Side-chain substitutions in a nanobody against an archaeal cyclophilin-like protein

The target is a cyclophilin TM1367-like domain-containing protein from Archaea, possibly a single domain of it: MNVYRVSNVEQLVRVIIDNKQLKVKLLREKNPIVCERFMSILPLEGTALTRNSEIFFIIPHSLGRGKLTNEVKAGDVAYWPMENSISFFYNDSKTQGNVIIFGKIIDGLEQIRGLTGVFTIRVEKIS

The binder is a 113-residue nanobody that starts as: EVQLVESGGGVVQPGGSLRLSCVASRITGPLLLMAWYRQTPGNQRDWLATINIYGITNYADSVKGRFTVSRDNAKNTVYLQMNSLRPEDTALYYCRDNIGLYWGQGTLVTVSS

A model of the two together, with the target as the first chain:
Amino acid sequence: MNVYRVSNVEQLVRVIIDNKQLKVKLLREKNPIVCERFMSILPLEGTALTRNSEIFFIIPHSLGRGKLTNEVKAGDVAYWPMENSISFFYNDSKTQGNVIIFGKIIDGLEQIRGLTGVFTIRVEKIS
Amino acid sequence: EVQLVESGGGVVQPGGSLRLSCVASRITGPLLLMAWYRQTPGNQRDWLATINIYGITNYADSVKGRFTVSRDNAKNTVYLQMNSLRPEDTALYYCRDNIGLYWGQGTLVTVSS
């Protein structure tokens, strides 16, 4: 048994939107720079808003470069380089501008589907 | 529903400058995320610049170093300062509220000798 590999756990974060909790897995292989910078600025707090099929909040940081796309799927977590914002997508869609997908909601997606309005948001590491 | 009105367009010689304004009305809070785009005939609207509530600005490579976006929150106004203008900057310029996804009507900029 090879036990010197103490931990090979996924990079996970908790997202709290008002009283709802999501668990997000970071996609380090896909967009390692954005993932690294995102982890380095946690915890984050802010005001989340909705538009189209996403909950998003603007952050006071740049997360660098990554693989751009305008195609997202339900559960994708993405960074908008043109806006400095983070989005949690709850439907498949085509975005109006390019995003960098760097995470996936692995728990709690159904809690946010179809929400509208203004929310508090907090993002923290799961230690 | 937010209304956006651009102004400041006109005719300018290559190398010249113009300052565009975008005045927002019917707003219920601060302008959180505002952007400038431009469009030439037969083409999509191209993103140029964004300014967010933190005052962080981002620019398309084609205008970086020549264009500057800024805001005056007391007047609910966003500006685009355009310097070192080139004939290829000739376009209809739009401002956009990237929260509510609303467009202005556009202001025409013509760069010609």

The site on the target combines strand residues, including Leu49, Arg51, Phe56, Ile58, Ile59 and Asn84, with loop residues, including Pro60, His61, Pro81, Met82, Glu83 and Gln96. The nanobody meets it with all three CDRs and framework Trp47. Numbering is sequential along each chain and follows no antibody scheme. All structures and binding changes here come from a computer model's assessment of predicted interfaces, and none is measured. Each mutant is made from the incumbent, the best design so far, and compared with it.

The first mutant is R96Y+L101D, in CDR3. Binder Arg96 hydrogen-bonds to target Gln96, while binder Leu101 only grazes target Asn52. The pair is predicted to impair binding and is dropped. Neither new residue holds a steady contact with the target. The missing hydrogen bond may matter, but so may the added negative charge.

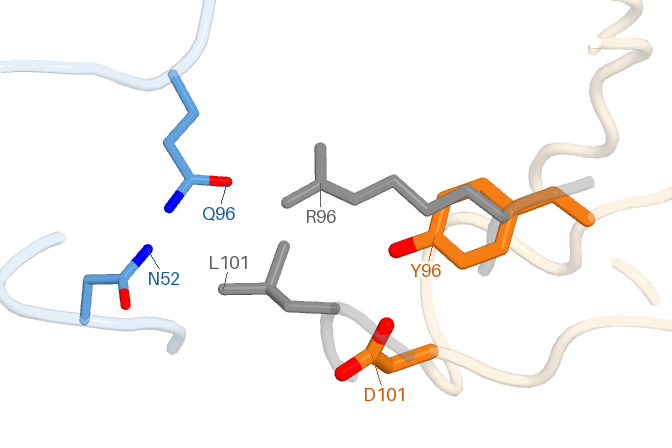
R96Y+L101D near target Asn52 and Gln96, with old side chains in gray, new ones in orange and target residues in blue. Throughout, dashed lines are the polar contacts of just the one model drawn; the text follows the consensus of the predictions, so the two can differ.

T50V+N98Y alters two hydrogen-bonding residues: CDR2 Thr50 bonds to the backbone of target Met82, and CDR3 Asn98 bonds through its own backbone to target Arg51. Computed binding goes down sharply, and the model cannot place the nanobody reliably. Valine lacks threonine's hydroxyl and tyrosine adds bulk, so either could be responsible.

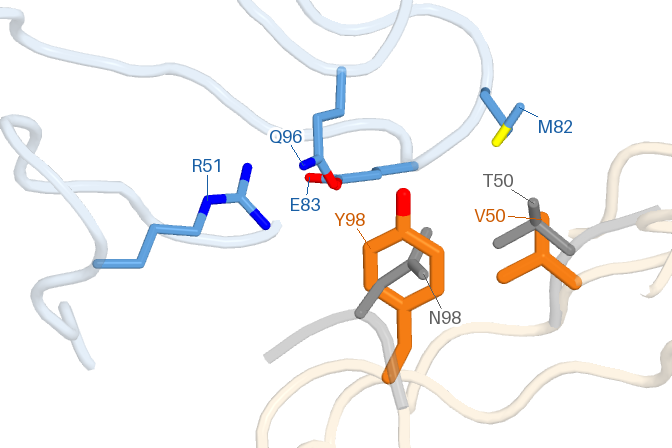
T50V+N98Y beside target Arg51, Met82, Glu83 and Gln96.

Y54F removes the hydroxyl from a CDR2 tyrosine that lies against target Ile58, Ile59 and Pro60. Predicted binding is essentially unchanged, and the incumbent stays. Phenylalanine covers the same residues, suggesting that this nonpolar patch has little use for the hydroxyl.

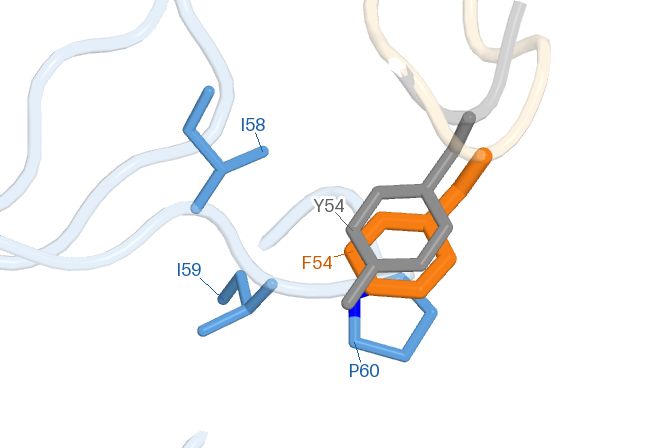
Y54F against target Ile58, Ile59 and Pro60.

Y54G takes the whole side chain away from that patch. This is predicted to impair binding severely, and no dependable pose emerges. Read alongside Y54F, it suggests that the ring provides important packing, although glycine may also loosen the loop.

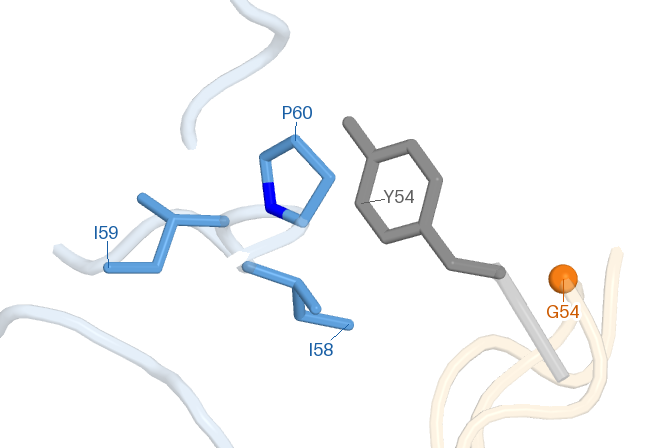
Y54G superposed on the incumbent, with target Ile58, Ile59 and Pro60.

L33M changes a CDR1 leucine that rests on target Glu83. Computed binding falls a long way. Methionine still touches Glu83 and also reaches target Ile58, so the contacts do not explain the loss. An additional contact need not make a better interface.

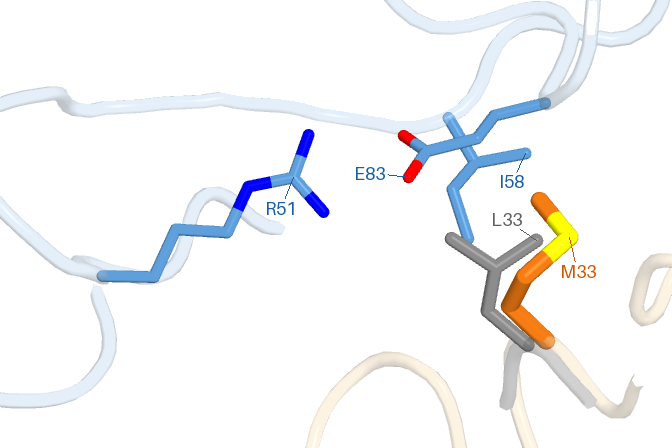
L33M among target Arg51, Ile58 and Glu83.

L32Y+Y54M replaces CDR1 Leu32, which just brushes target Leu49 and Ile58, and the Tyr54 ring over target Ile58, Ile59 and Pro60. The model predicts much weaker binding and gives no trustworthy pose. Methionine may be a poor stand-in for a flat ring, or tyrosine may crowd position 32.

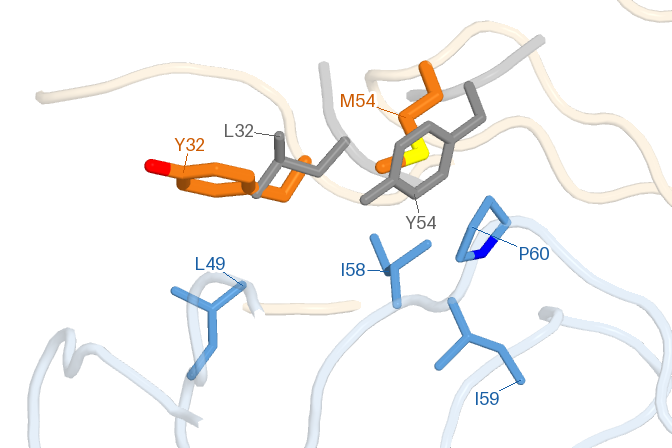
L32Y+Y54M with target Leu49, Ile58, Ile59 and Pro60.

L32M varies that same leucine at the edge of target Leu49 and Ile58. It is predicted to improve binding and becomes the incumbent. Met32 settles against Ile58, binder Leu33 now reaches Ile58 too, and binder Asn58 gains a hydrogen bond to the backbone of target Pro81. A longer, flexible nonpolar chain probably fills space that branched leucine leaves open.

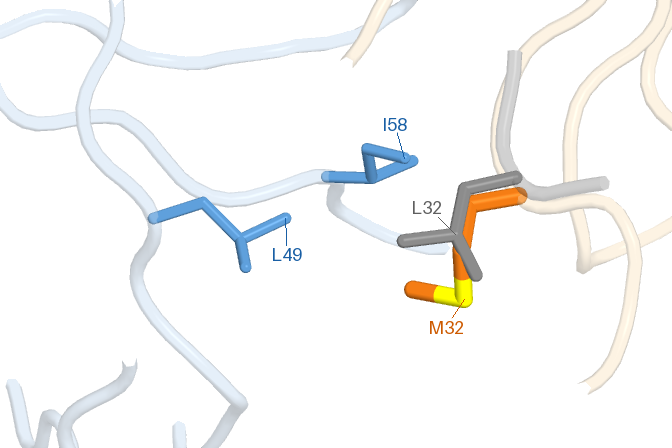
L32M next to target Leu49 and Ile58.

M32A+N98Y shortens the methionine lying on target Ile58 and puts a ring in place of Asn98, whose backbone bonds to target Arg51. Computed binding drops steeply. Ala32 hardly reaches Ile58, and Tyr98 leans on target Glu83 without the Arg51 bond. Binder Leu33 also leaves Ile58, and binder Asn52 loses its bond to the Glu83 backbone. Both lost packing and misplaced bulk are plausible causes.

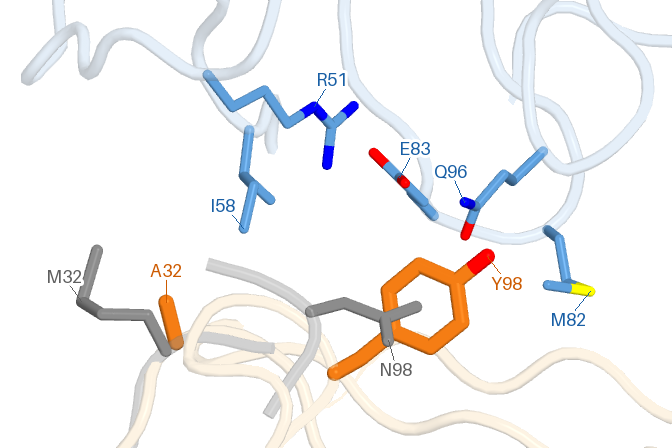
M32A+N98Y with target Arg51, Ile58, Met82, Glu83 and Gln96.

N52R+N58S exchanges two CDR2 asparagines. Binder Asn52 touches target Ile58 and bonds to the Glu83 backbone. Binder Asn58 rests on target Met82 and bonds to Asn84 and the backbones of Pro81 and Met82. The pair is predicted to impair binding greatly. Arg52 keeps the Glu83 bond, but the nanobody shifts, Ser58 only skims target Arg51 and Gln96, and binder Thr50 lets go of Met82. The polar network appears sensitive to side-chain length.

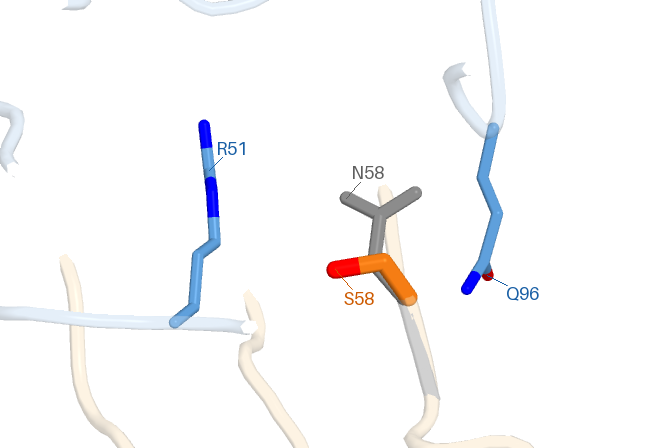
N58S with target Arg51 and Gln96, the two designs superposed.

L33P+N58F replaces Leu33, now against target Ile58 and Glu83, and Asn58 with its bonds to target Pro81, Met82 and Asn84. Computed binding goes down heavily, leaving the pose uncertain. Proline could distort CDR1, and a phenyl ring cannot reproduce an amide's hydrogen bonds, but the effects are not separated here.

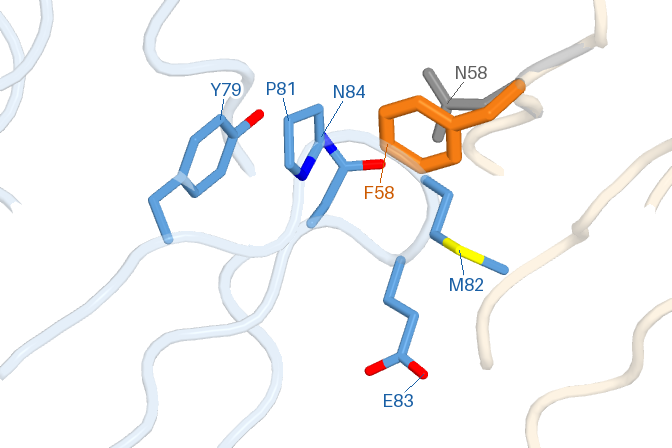
N58F superposed on the incumbent, with target Tyr79, Pro81, Met82, Glu83 and Asn84.

I99V trims one carbon from a CDR3 isoleucine that sits on target Leu49 and Phe56. Computed binding goes up, and Val99 joins Met32 in the incumbent. Valine touches the same residues, so the contacts offer no explanation. The smaller side chain may simply fit this hydrophobic spot more easily.

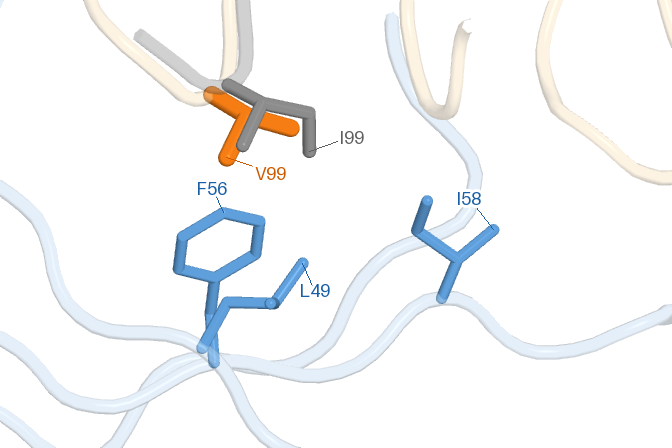
I99V beside target Leu49, Phe56 and Ile58.

I56M+G100N changes CDR2 Ile56, which in the incumbent touches target Pro60, and CDR3 Gly100, which has no steady target contact. Together they are predicted to improve binding, and both are carried forward. Met56 extends across Pro60, His61 and Asn84, while Asn100 makes no lasting contact and binder Asn98 loses a bond to target Glu83. Methionine's reach is a likely contributor, though Asn100 could act through the shape of CDR3.

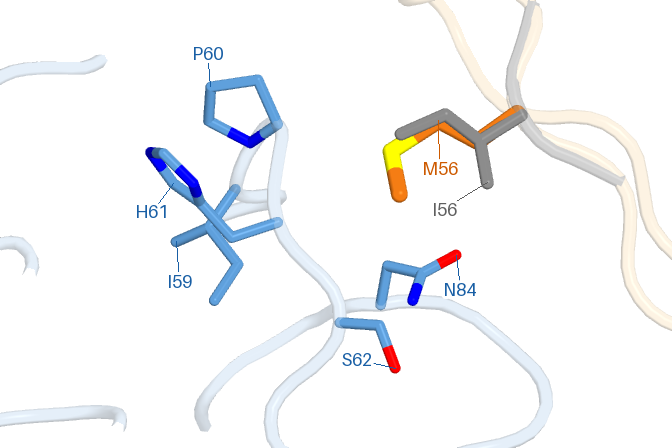
I56M with target Ile59, Pro60, His61, Ser62 and Asn84.

N58F alone now replaces the binder asparagine bonded to target Pro81, Met82 and Asn84. Computed binding goes down. Phe58 lies against Met82, Glu83 and Asn84 without those hydrogen bonds, and binder Met56 slips off target His61. Nonpolar contact apparently does not compensate for leaving this loop's polar groups without their partner.

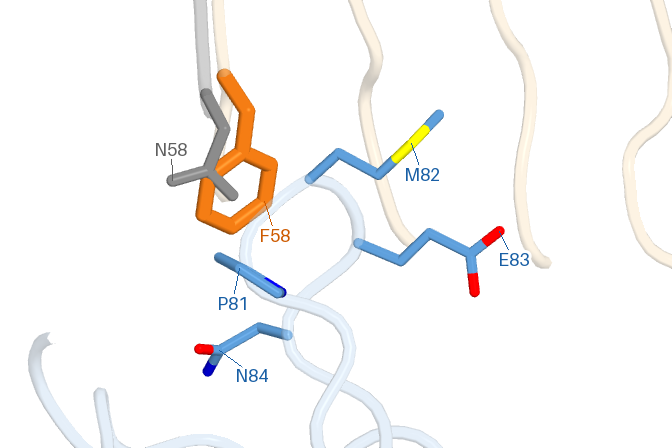
N58F against target Pro81, Met82, Glu83 and Asn84.

N98M swaps an amide for a nonpolar chain at the residue whose backbone bonds to target Arg51. Predicted binding stays about level, and Asn98 is retained. Met98 makes the same bond, as is reasonable for an interaction that does not use the side chain.

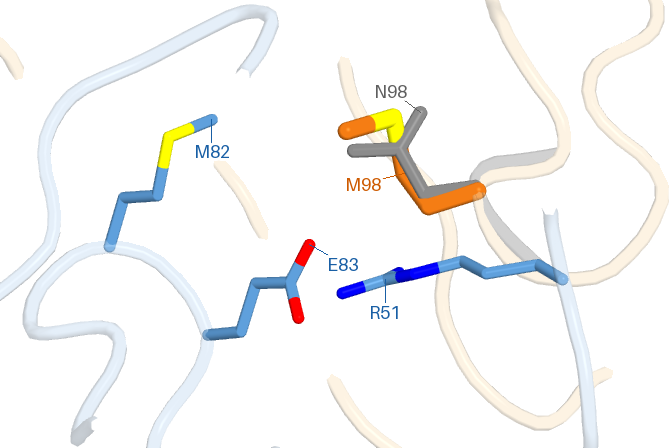
N98M near target Arg51, Met82 and Glu83.

N98Q lengthens that asparagine, still bonded to target Arg51, by one carbon. The model sees no clear change in binding, so the incumbent stands. Gln98 keeps the backbone bond and adds a hydrogen bond to target Glu83. That bond may gain little over the bonds both groups could make with water.

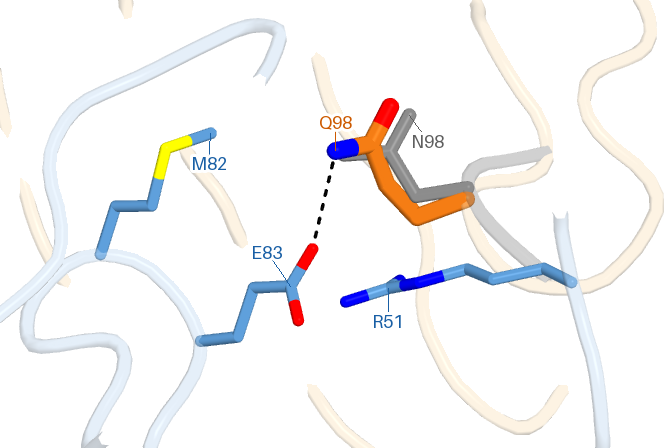
N98Q near target Arg51, Met82 and Glu83.

T50P+N52G alters binder Thr50, which touches target Met82 and bonds to its backbone, and binder Asn52, which touches target Ile58 and bonds to the Glu83 backbone. Predicted binding is far weaker. The pose moves, Pro50 meets Ile58, Gly52 has no steady partner, and binder Met32 and Tyr54 both come off Ile58. Losing the backbone anchors probably unseats the nanobody, though proline and glycine may also reshape CDR2.

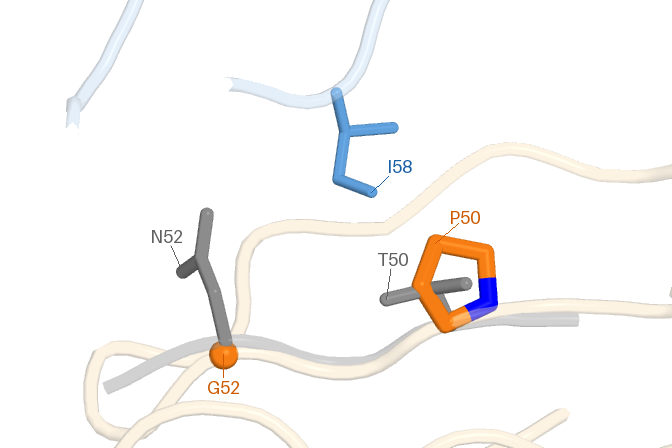
T50P+N52G with target Ile58, the two designs superposed.

The best design overall carries L32M+I56M+I99V+G100N. It is predicted to bind far better than the starting nanobody, and its interface is modelled with confidence. Its sequence is: EVQLVESGGGVVQPGGSLRLSCVASRITGPLMLMAWYRQTPGNQRDWLATINIYGMTNYADSVKGRFTVSRDNAKNTVYLQMNSLRPEDTALYYCRDNVNLYWGQGTLVTVSS

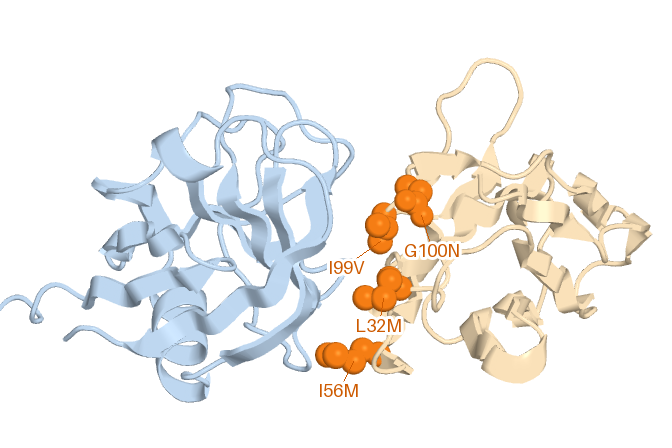
The whole final complex, with the target in pale blue, the binder in pale orange and the side chains that differ from the start as orange spheres.

Against this target, the predictions favor closely fitted nonpolar packing beside a preserved set of hydrogen bonds. On the nonpolar side, they favor methionine at binder position 32 over target Leu49 and Ile58, leucine at 33, an aromatic ring at 54 over target Ile58, Ile59 and Pro60, and compact valine at 99 against target Leu49 and Phe56. Methionine at 56 spans target Pro60, His61 and Asn84, though its benefit is seen only together with Asn100.

On the polar side, the favored designs keep binder Thr50, Asn52 and Asn58, short side chains that bond to the target backbone from Pro81 to Glu83. They also keep binder Trp47 on target Met82 and binder Arg96 bonded to target Gln96. Of these, only Asn58 is tested by a single substitution. Binder position 98 engages target Arg51 through its backbone and accepts asparagine, glutamine or methionine.

The predictions argue against glycine at binder position 54, methionine at 33 and phenylalanine at 58. Prolines at 33 or 50, tyrosine at 98, and tyrosine or alanine at 32 also call for caution, although each appears only within double mutants.